Tuning a minibinder against 4-carboxymuconolactone decarboxylase

The starting design is a 79-residue minibinder that lays its first and third helices across a largely helical patch of bacterial 4-carboxymuconolactone decarboxylase. Every structure and binding outcome here comes from computation, not experiment.

Target sequence: MDEKQRYAEGMQVRRAVLGDAHVDRSLENLTPFNEEFQEMITRHAWGDIWTRPGLPRHTRSLITISMLIGMNHAEELKMHLKAARNNGVTRDEIKELLMHSAIYCGIPAANAAFHLAASVWDEIGVESL

Starting design: MTVREEDLSKAARARLRILARVLGVSYRRAARRVMPDIEAAAREAPPDATPQEIQNRGFRRYLSKLLRALRRADRRGSR

A model of the two together, with the target as the first chain:
């Protein structure tokens, strides 16, 4: 019972956070090898965590981006930088996050994240047209 | 503009495959449960809606209904 609810809520939130186009591309790229893992992510990341009322999506997006910088997960970081505006996160707020991350994640990680964010914004600007 | 299962995008077919597993039913049965909501979404769609947007609206309609039904069943089971 709870697993069906978790999936249904998780898919709704996943699309609200990441956007329909992104999720559609991810679903198109599924293979038998990773399909169940992606289902598990939809249930537990999106259905269990991102649905919790204790922090708004805006705050969760900032936390997620910060963790991904510190853990050096560039592909996932790129995805969440692209998704940030869906969560109400502004470019100025991303700049402040990146400045902050230099202290706690280190200058090299923050510098890489500045370059990645700039690259993402160039790409999104074209896609937004 | 009739929406048929064979006209579904690759993403929509993947959603049905996963939903079938989640619900414990065949792919064909999952499709039969969702297609009415996709058809309703097509009838209600703005003139400029893409097929993919229509399919996403249909799945959203279906999942909202599923959630309401599951929450009703859970309240009864909690007593």
């Amino acid at each position: 019972m709870d697993e069906k609810q978790r999936y249904a809520e998780g898919m709704q939130v996943r699309r609200a956070v990441l956007g329909d186009a992104h999720v559609d591309r991810s679903l198109e790229n599924l293979t038998p090898f990773n399909e169940e893992f992606q289902e598990m992510i939809t249930r537990h990341a999106w259905g269990d965590i991102w649905t919790r009322p204790g922090l708004p999506r805006h705050t969760r997006s900032l936390i997620t981006i910060s963790m991904l910088i510190g853990m050096n997960h560039a592909e996932e970081l790129k995805m969440h930088l692209k998704a940030a505006r869906n969560n109400g996160v502004t470019r100025d707020e991303i700049k402040e996050l990146l400045m902050h991350s230099a202290i706690y994640c280190g200058i090299p990680a923050a510098n890489a994240a500045f370059h990645l964010a700039a690259s993402v914004w160039d790409e999104i600007g074209v896609e937004s047209l | 503009m009739t929406v048929r299962e064979e006209d579904l995008s690759k993403a929509a077919r993947a959603r049905l495959r996963i939903l079938a597993r989640v619900l414990g039913v065949s792919y064909r049965r999952a499709a039969r449960r969702v297609m009415p909501d996709i058809e309703a979404a097509a009838r209600e769609a703005p003139p400029d809606a893409t097929p993919q947007e229509i399919q996403n609206r249909g799945f959203r309609r279906y999942l909202s209904k599923l959630l309401r039904a599951l929450r009703r069943a859970d309240r009864r089971g909690s007593r």

On the binder's first helix, Ile18 and Val22 rest against target Tyr7, while Arg17 and Arg21 reach the acidic patch of target Glu35 and Glu39. On its third helix, Leu63, Leu67 and Leu70 line the target from Lys4 to Gln12. Each variant is built from and compared with the parent sequence, the best design so far.

The first variant, A11L with I18K, is strongly disfavored by the calculation. In the parent, binder Ala11 sits against target Asp24 and Glu28, and Ile18 against Tyr7, Glu35 and Glu39. The variant cannot be placed reliably, so crowding by leucine or a poorly accommodated lysine charge are only possible explanations.

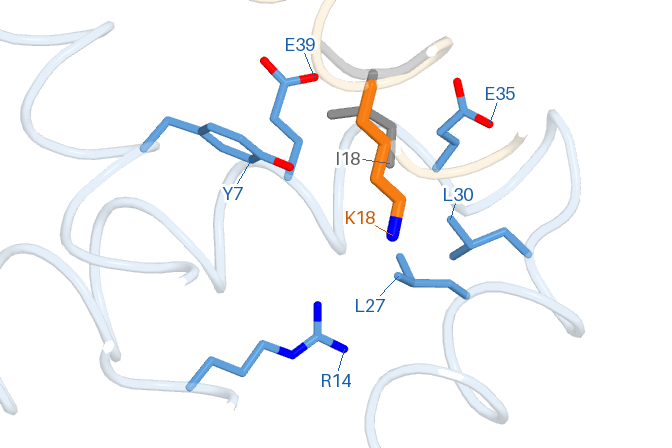
I18K overlaid on the parent's pose, with the old side chain gray, the new one orange, and target residues including Tyr7, Glu35 and Glu39 blue. Throughout, dashed lines are the polar contacts of just the one model drawn; only those that persist from model to model count as bonds in the text.

With A11S and R60D, predicted binding is greatly improved. Binder Ser11 keeps alanine's neighbors and adds target Leu27. Binder position 60 trades a salt bridge to target Asp20 for hydrogen bonding with Gln12, whose amide is a natural partner for aspartate. Either change could drive the gain, and both enter the parent sequence.

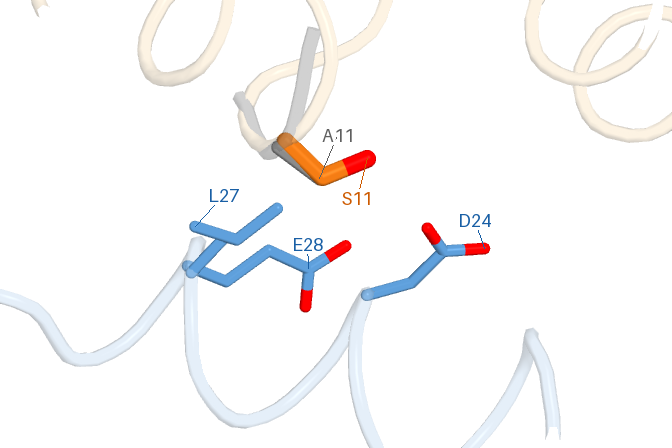
A11S beside target Asp24, Leu27 and Glu28.

P51Q with L63Y is predicted to be very damaging. Binder position 51 has no lasting target contact either way. Binder Leu63 touches target Ala8, Met11 and Gln12, but tyrosine retains only Ala8, and binder Asp60 loses its hold on Gln12. The larger ring may disturb the local fit in this setting.

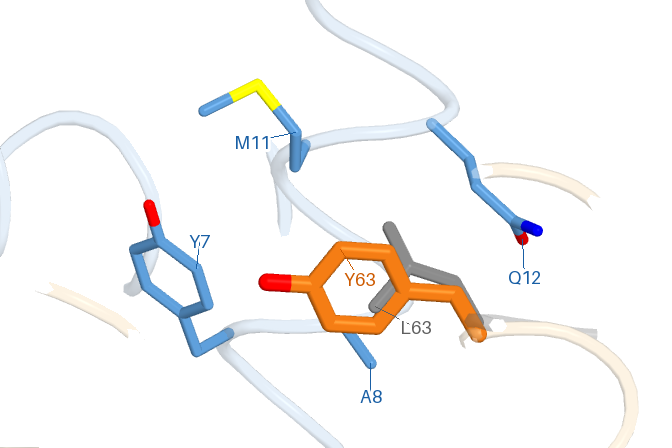
L63Y among target Tyr7, Ala8, Met11 and Gln12.

Pairing R15E with P51Q is predicted to stabilize the complex. The binder's Arg15 sat close to the target's own Arg15, and glutamate turns that repulsion into a salt bridge while staying against target Leu27. Binder Gln51 still has no steady partner, so the charge reversal is the likelier cause, though it is not tested alone. Both changes carry forward.

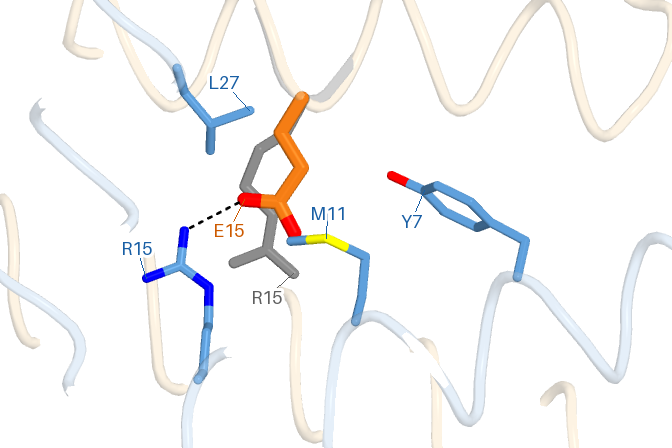
Binder R15E near target Arg15 and Leu27.

V22K and L23W together are computed to be highly unfavorable. Binder position 22 leaves target Lys4 and Tyr7 for a salt bridge with Glu39, which also brings it near the positive Arg43. Binder Trp23 leans more fully on target Lys4, but binder Arg21 loses its bridge to Glu39. The new lysine may simply compete for an occupied partner.

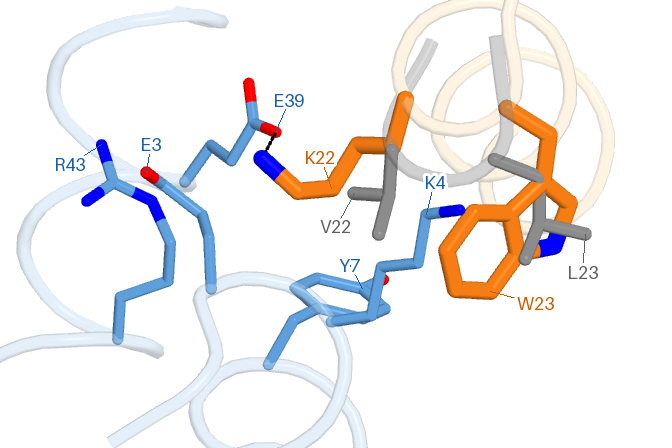
V22K and L23W with target Lys4, Tyr7, Glu39 and Arg43.

Q52N plus L67Y sharply reduces predicted binding. The shorter binder Asn52 only grazes target Asp24, which glutamine reached well. Binder Tyr67 keeps target Gln5 and Glu9 but loses Ala8, and the bridge from binder Arg71 to Glu9 disappears. Leucine's compact shape may suit this surface better.

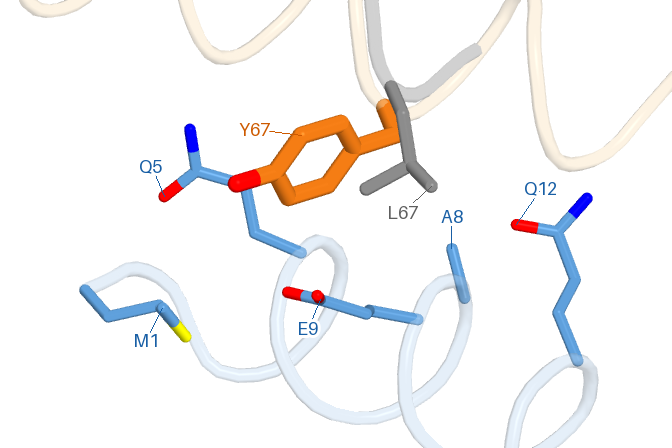
L67Y along target Gln5, Ala8 and Glu9.

K10R with R21E leaves predicted binding about unchanged, and the parent stays. Binder position 10 loses its hydrogen bond to the backbone of target Glu28, while position 21 exchanges salt bridges with target Glu35 and Glu39 for nearby like charges. The contacts do not explain why this costs so little.

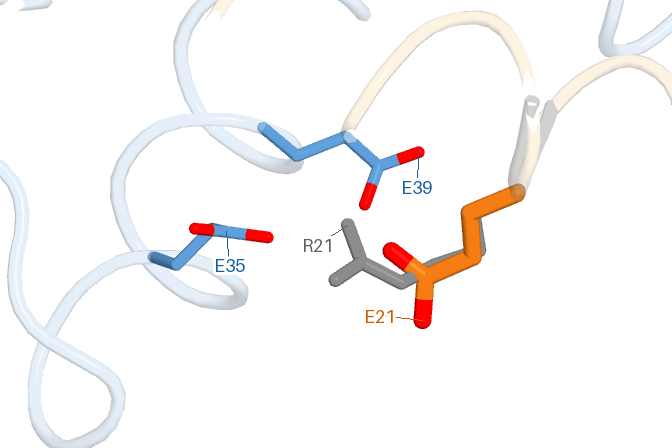
R21E facing target Glu35 and Glu39.

S11M and D60S are predicted to destabilize the complex substantially. Binder Met11 adds contact with target Glu28, but binder Ala14 and Glu15 come away from Leu27, and Glu15 loses its salt bridge. Binder Ser60 no longer holds target Gln12. Added bulk on one helix and lost hydrogen bonding on the other could both contribute.

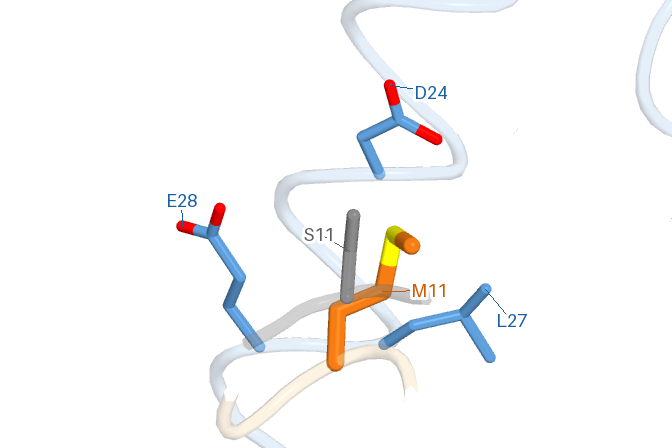
S11M next to target Asp24, Leu27 and Glu28.

The combination of E15W and V22D is heavily disfavored by the calculation. Binder Trp15 spreads over target Tyr7, Met11 and Leu27 but gives up the salt bridge to Arg15. Binder Asp22 pairs with target Arg43 and leaves Tyr7. The new contacts apparently fail to replace the old charge pair and valine's nonpolar fit.

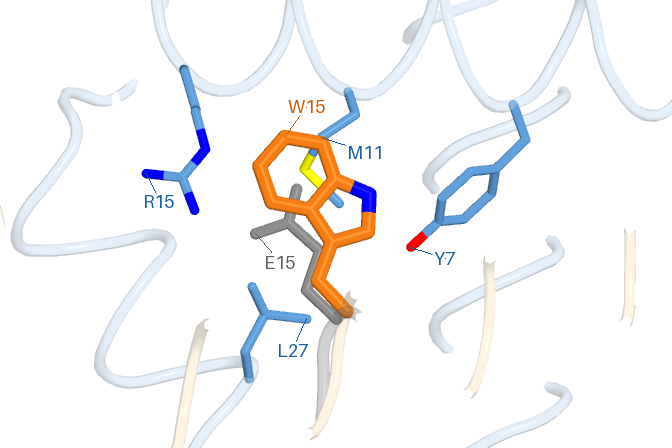
E15W amid target Tyr7, Met11, Arg15 and Leu27.

For N56Y with L70Q, predicted binding is reduced. Binder Tyr56 reaches target Arg15 and hydrogen-bonds to Asp20 instead of Asp24. Binder Gln70 keeps target Gln5 but loses Lys4, and binder Arg71 lets go of Glu9. Glutamine may be a poorer match than leucine for lysine's hydrocarbon stem.

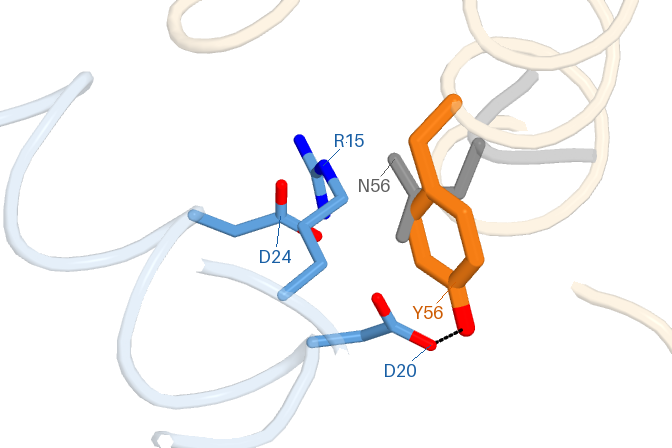
N56Y beside target Arg15, Asp20 and Asp24.

S11T together with L23G is computed to be unfavorable. Binder Thr11 adds a hydrogen bond to the backbone of target Asp24, position 23 stays at the fringe of target Lys4, and binder Glu15 slips off Leu27. With other contacts gained, the cause is unclear, although glycine could weaken the binder's helix.

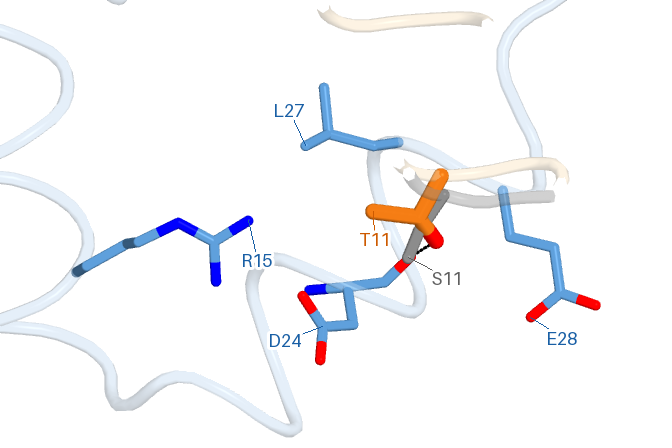
S11T with target Arg15, Asp24, Leu27 and Glu28.

K10E and L67Q are predicted to be severely damaging. No dependable bound arrangement emerges, so the new contacts are unknown. Judging from the parent, binder Glu10 might repel target Glu28, and Gln67 would replace a nonpolar side chain lying over target Ala8.

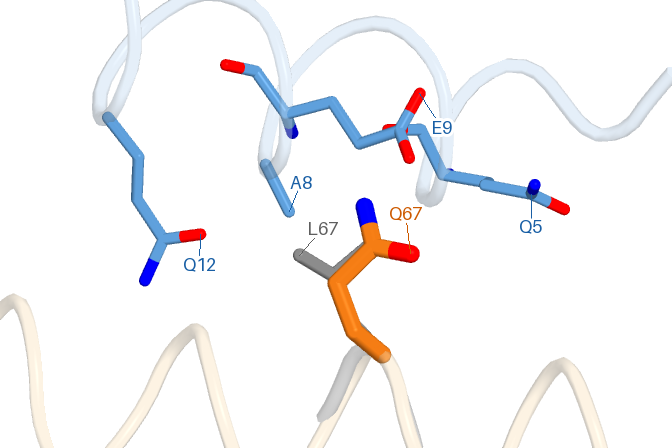
L67Q overlaid on the parent's pose near target Gln5, Ala8 and Glu9.

S11V with L23E is predicted to be tolerated, with no clear gain, so neither is kept. Binder Val11 touches target Asp24 and Leu27 as serine does, and position 23 still only brushes target Lys4. This suggests that serine's hydroxyl is not essential.

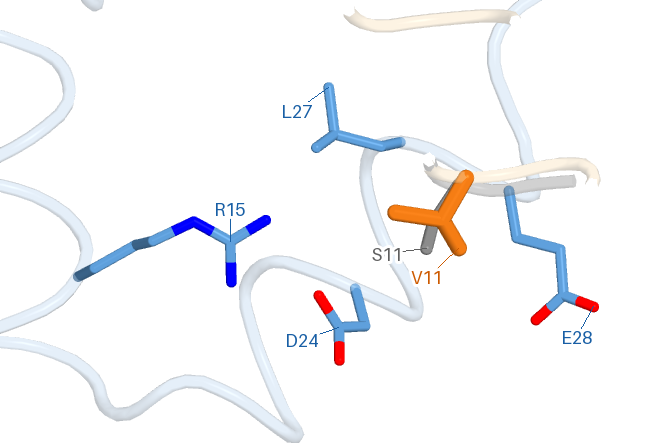
S11V against target Asp24 and Leu27.

After N56D and D60R, predicted binding is essentially unchanged, and the parent stands. Binder Asp56 trades its hydrogen bond with target Asp24 for a salt bridge to Arg15, while sitting near the acidic Asp20 and Asp24. Binder Arg60 leaves target Gln12 to pair with Asp20. Gains and losses plausibly cancel.

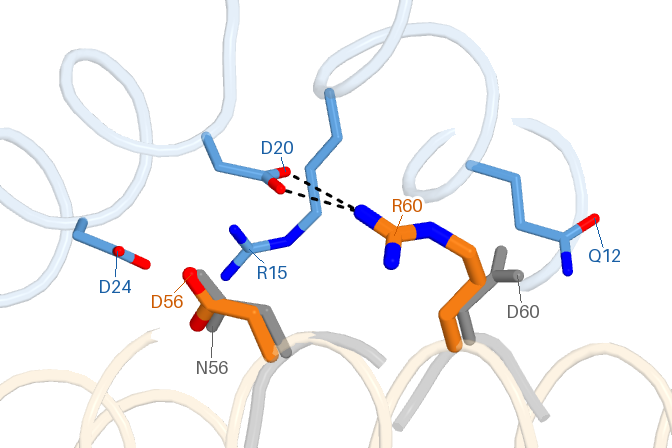
N56D and D60R around target Gln12, Arg15, Asp20 and Asp24.

K10V plus N56Y is disfavored by the calculation. Binder Val10 still touches target Glu28, but its side chain cannot hydrogen-bond to the backbone there. Binder Tyr56 reaches target Arg15 yet loses the hydrogen bond to Asp24. Both Tyr56 variants fall behind, which casts suspicion on tyrosine without isolating it.

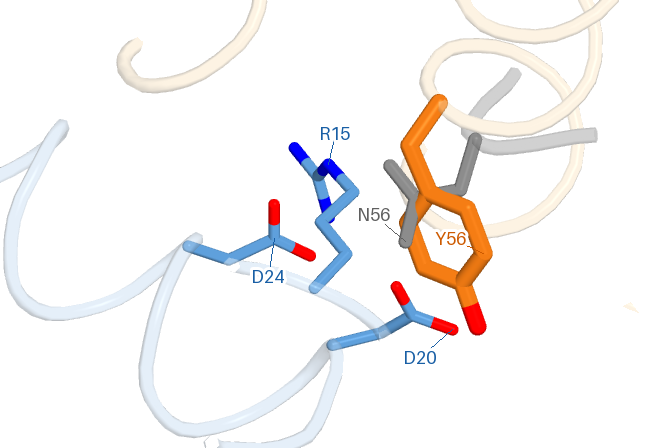
N56Y near target Arg15, Asp20 and Asp24.

L63Y with S64T is computed to be roughly neutral and is not adopted. Binder Tyr63 keeps target Ala8 and Gln12 and adds Tyr7 and Met11, while binder Thr64 preserves serine's hydrogen bond to Gln12. Tyrosine's fit seems to depend on context, since both the parent and the accompanying change differ from its earlier appearance.

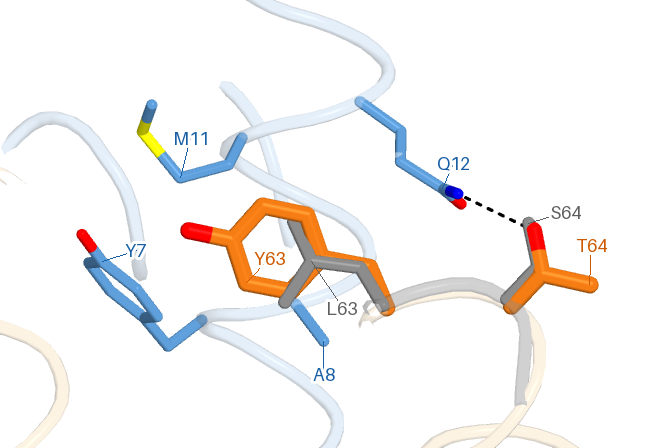
L63Y and S64T by target Tyr7, Ala8, Met11 and Gln12.

R21M with Q52R is predicted to destabilize the complex. Binder Met21 touches target Glu39 but forfeits the salt bridges there and at Glu35. Binder Arg52 adds bridges to target Asp24 and Glu28, where glutamine only touched Asp24. Losing Arg21 was tolerated earlier, so these contacts offer no clear explanation.

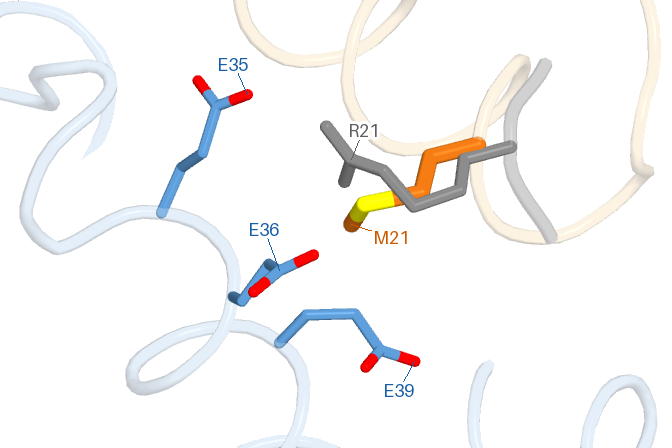
R21M opposite target Glu35, Glu36 and Glu39.

The best design overall carries A11S, R15E, P51Q and R60D. Its predicted binding is greatly improved over the start, and its interface is modelled with confidence.

Final design: MTVREEDLSKSARAELRILARVLGVSYRRAARRVMPDIEAAAREAPPDATQQEIQNRGFDRYLSKLLRALRRADRRGSR

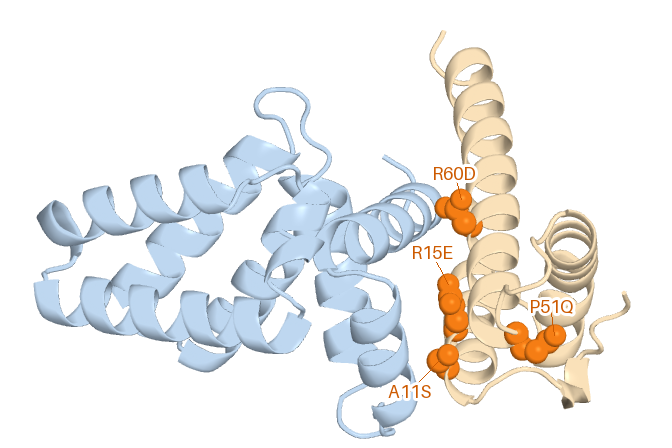
The final complex, with the target pale blue, the binder pale orange, and the side chains changed by A11S, R15E, P51Q and R60D as orange spheres.

On the binder's first helix, the predictions favor a compact residue such as serine at 11, glutamate at 15 opposite target Arg15, and nonpolar Ile18 and Val22 against target Tyr7. On the third, they favor Asn56 by target Asp24, Asp60 by target Gln12, and leucines at 63, 67 and 70. There is some latitude: Asp56 with Arg60 is tolerated, as is Tyr63 with Thr64.

The predictions argue against leucine or methionine at binder position 11, charges at 18 or 22, tyrosine at 56, and tyrosine or glutamine at 67, although each warning rests on paired changes. Above all, they favor matching this target's charges while preserving the nonpolar fit, since a new salt bridge does not by itself ensure better predicted binding.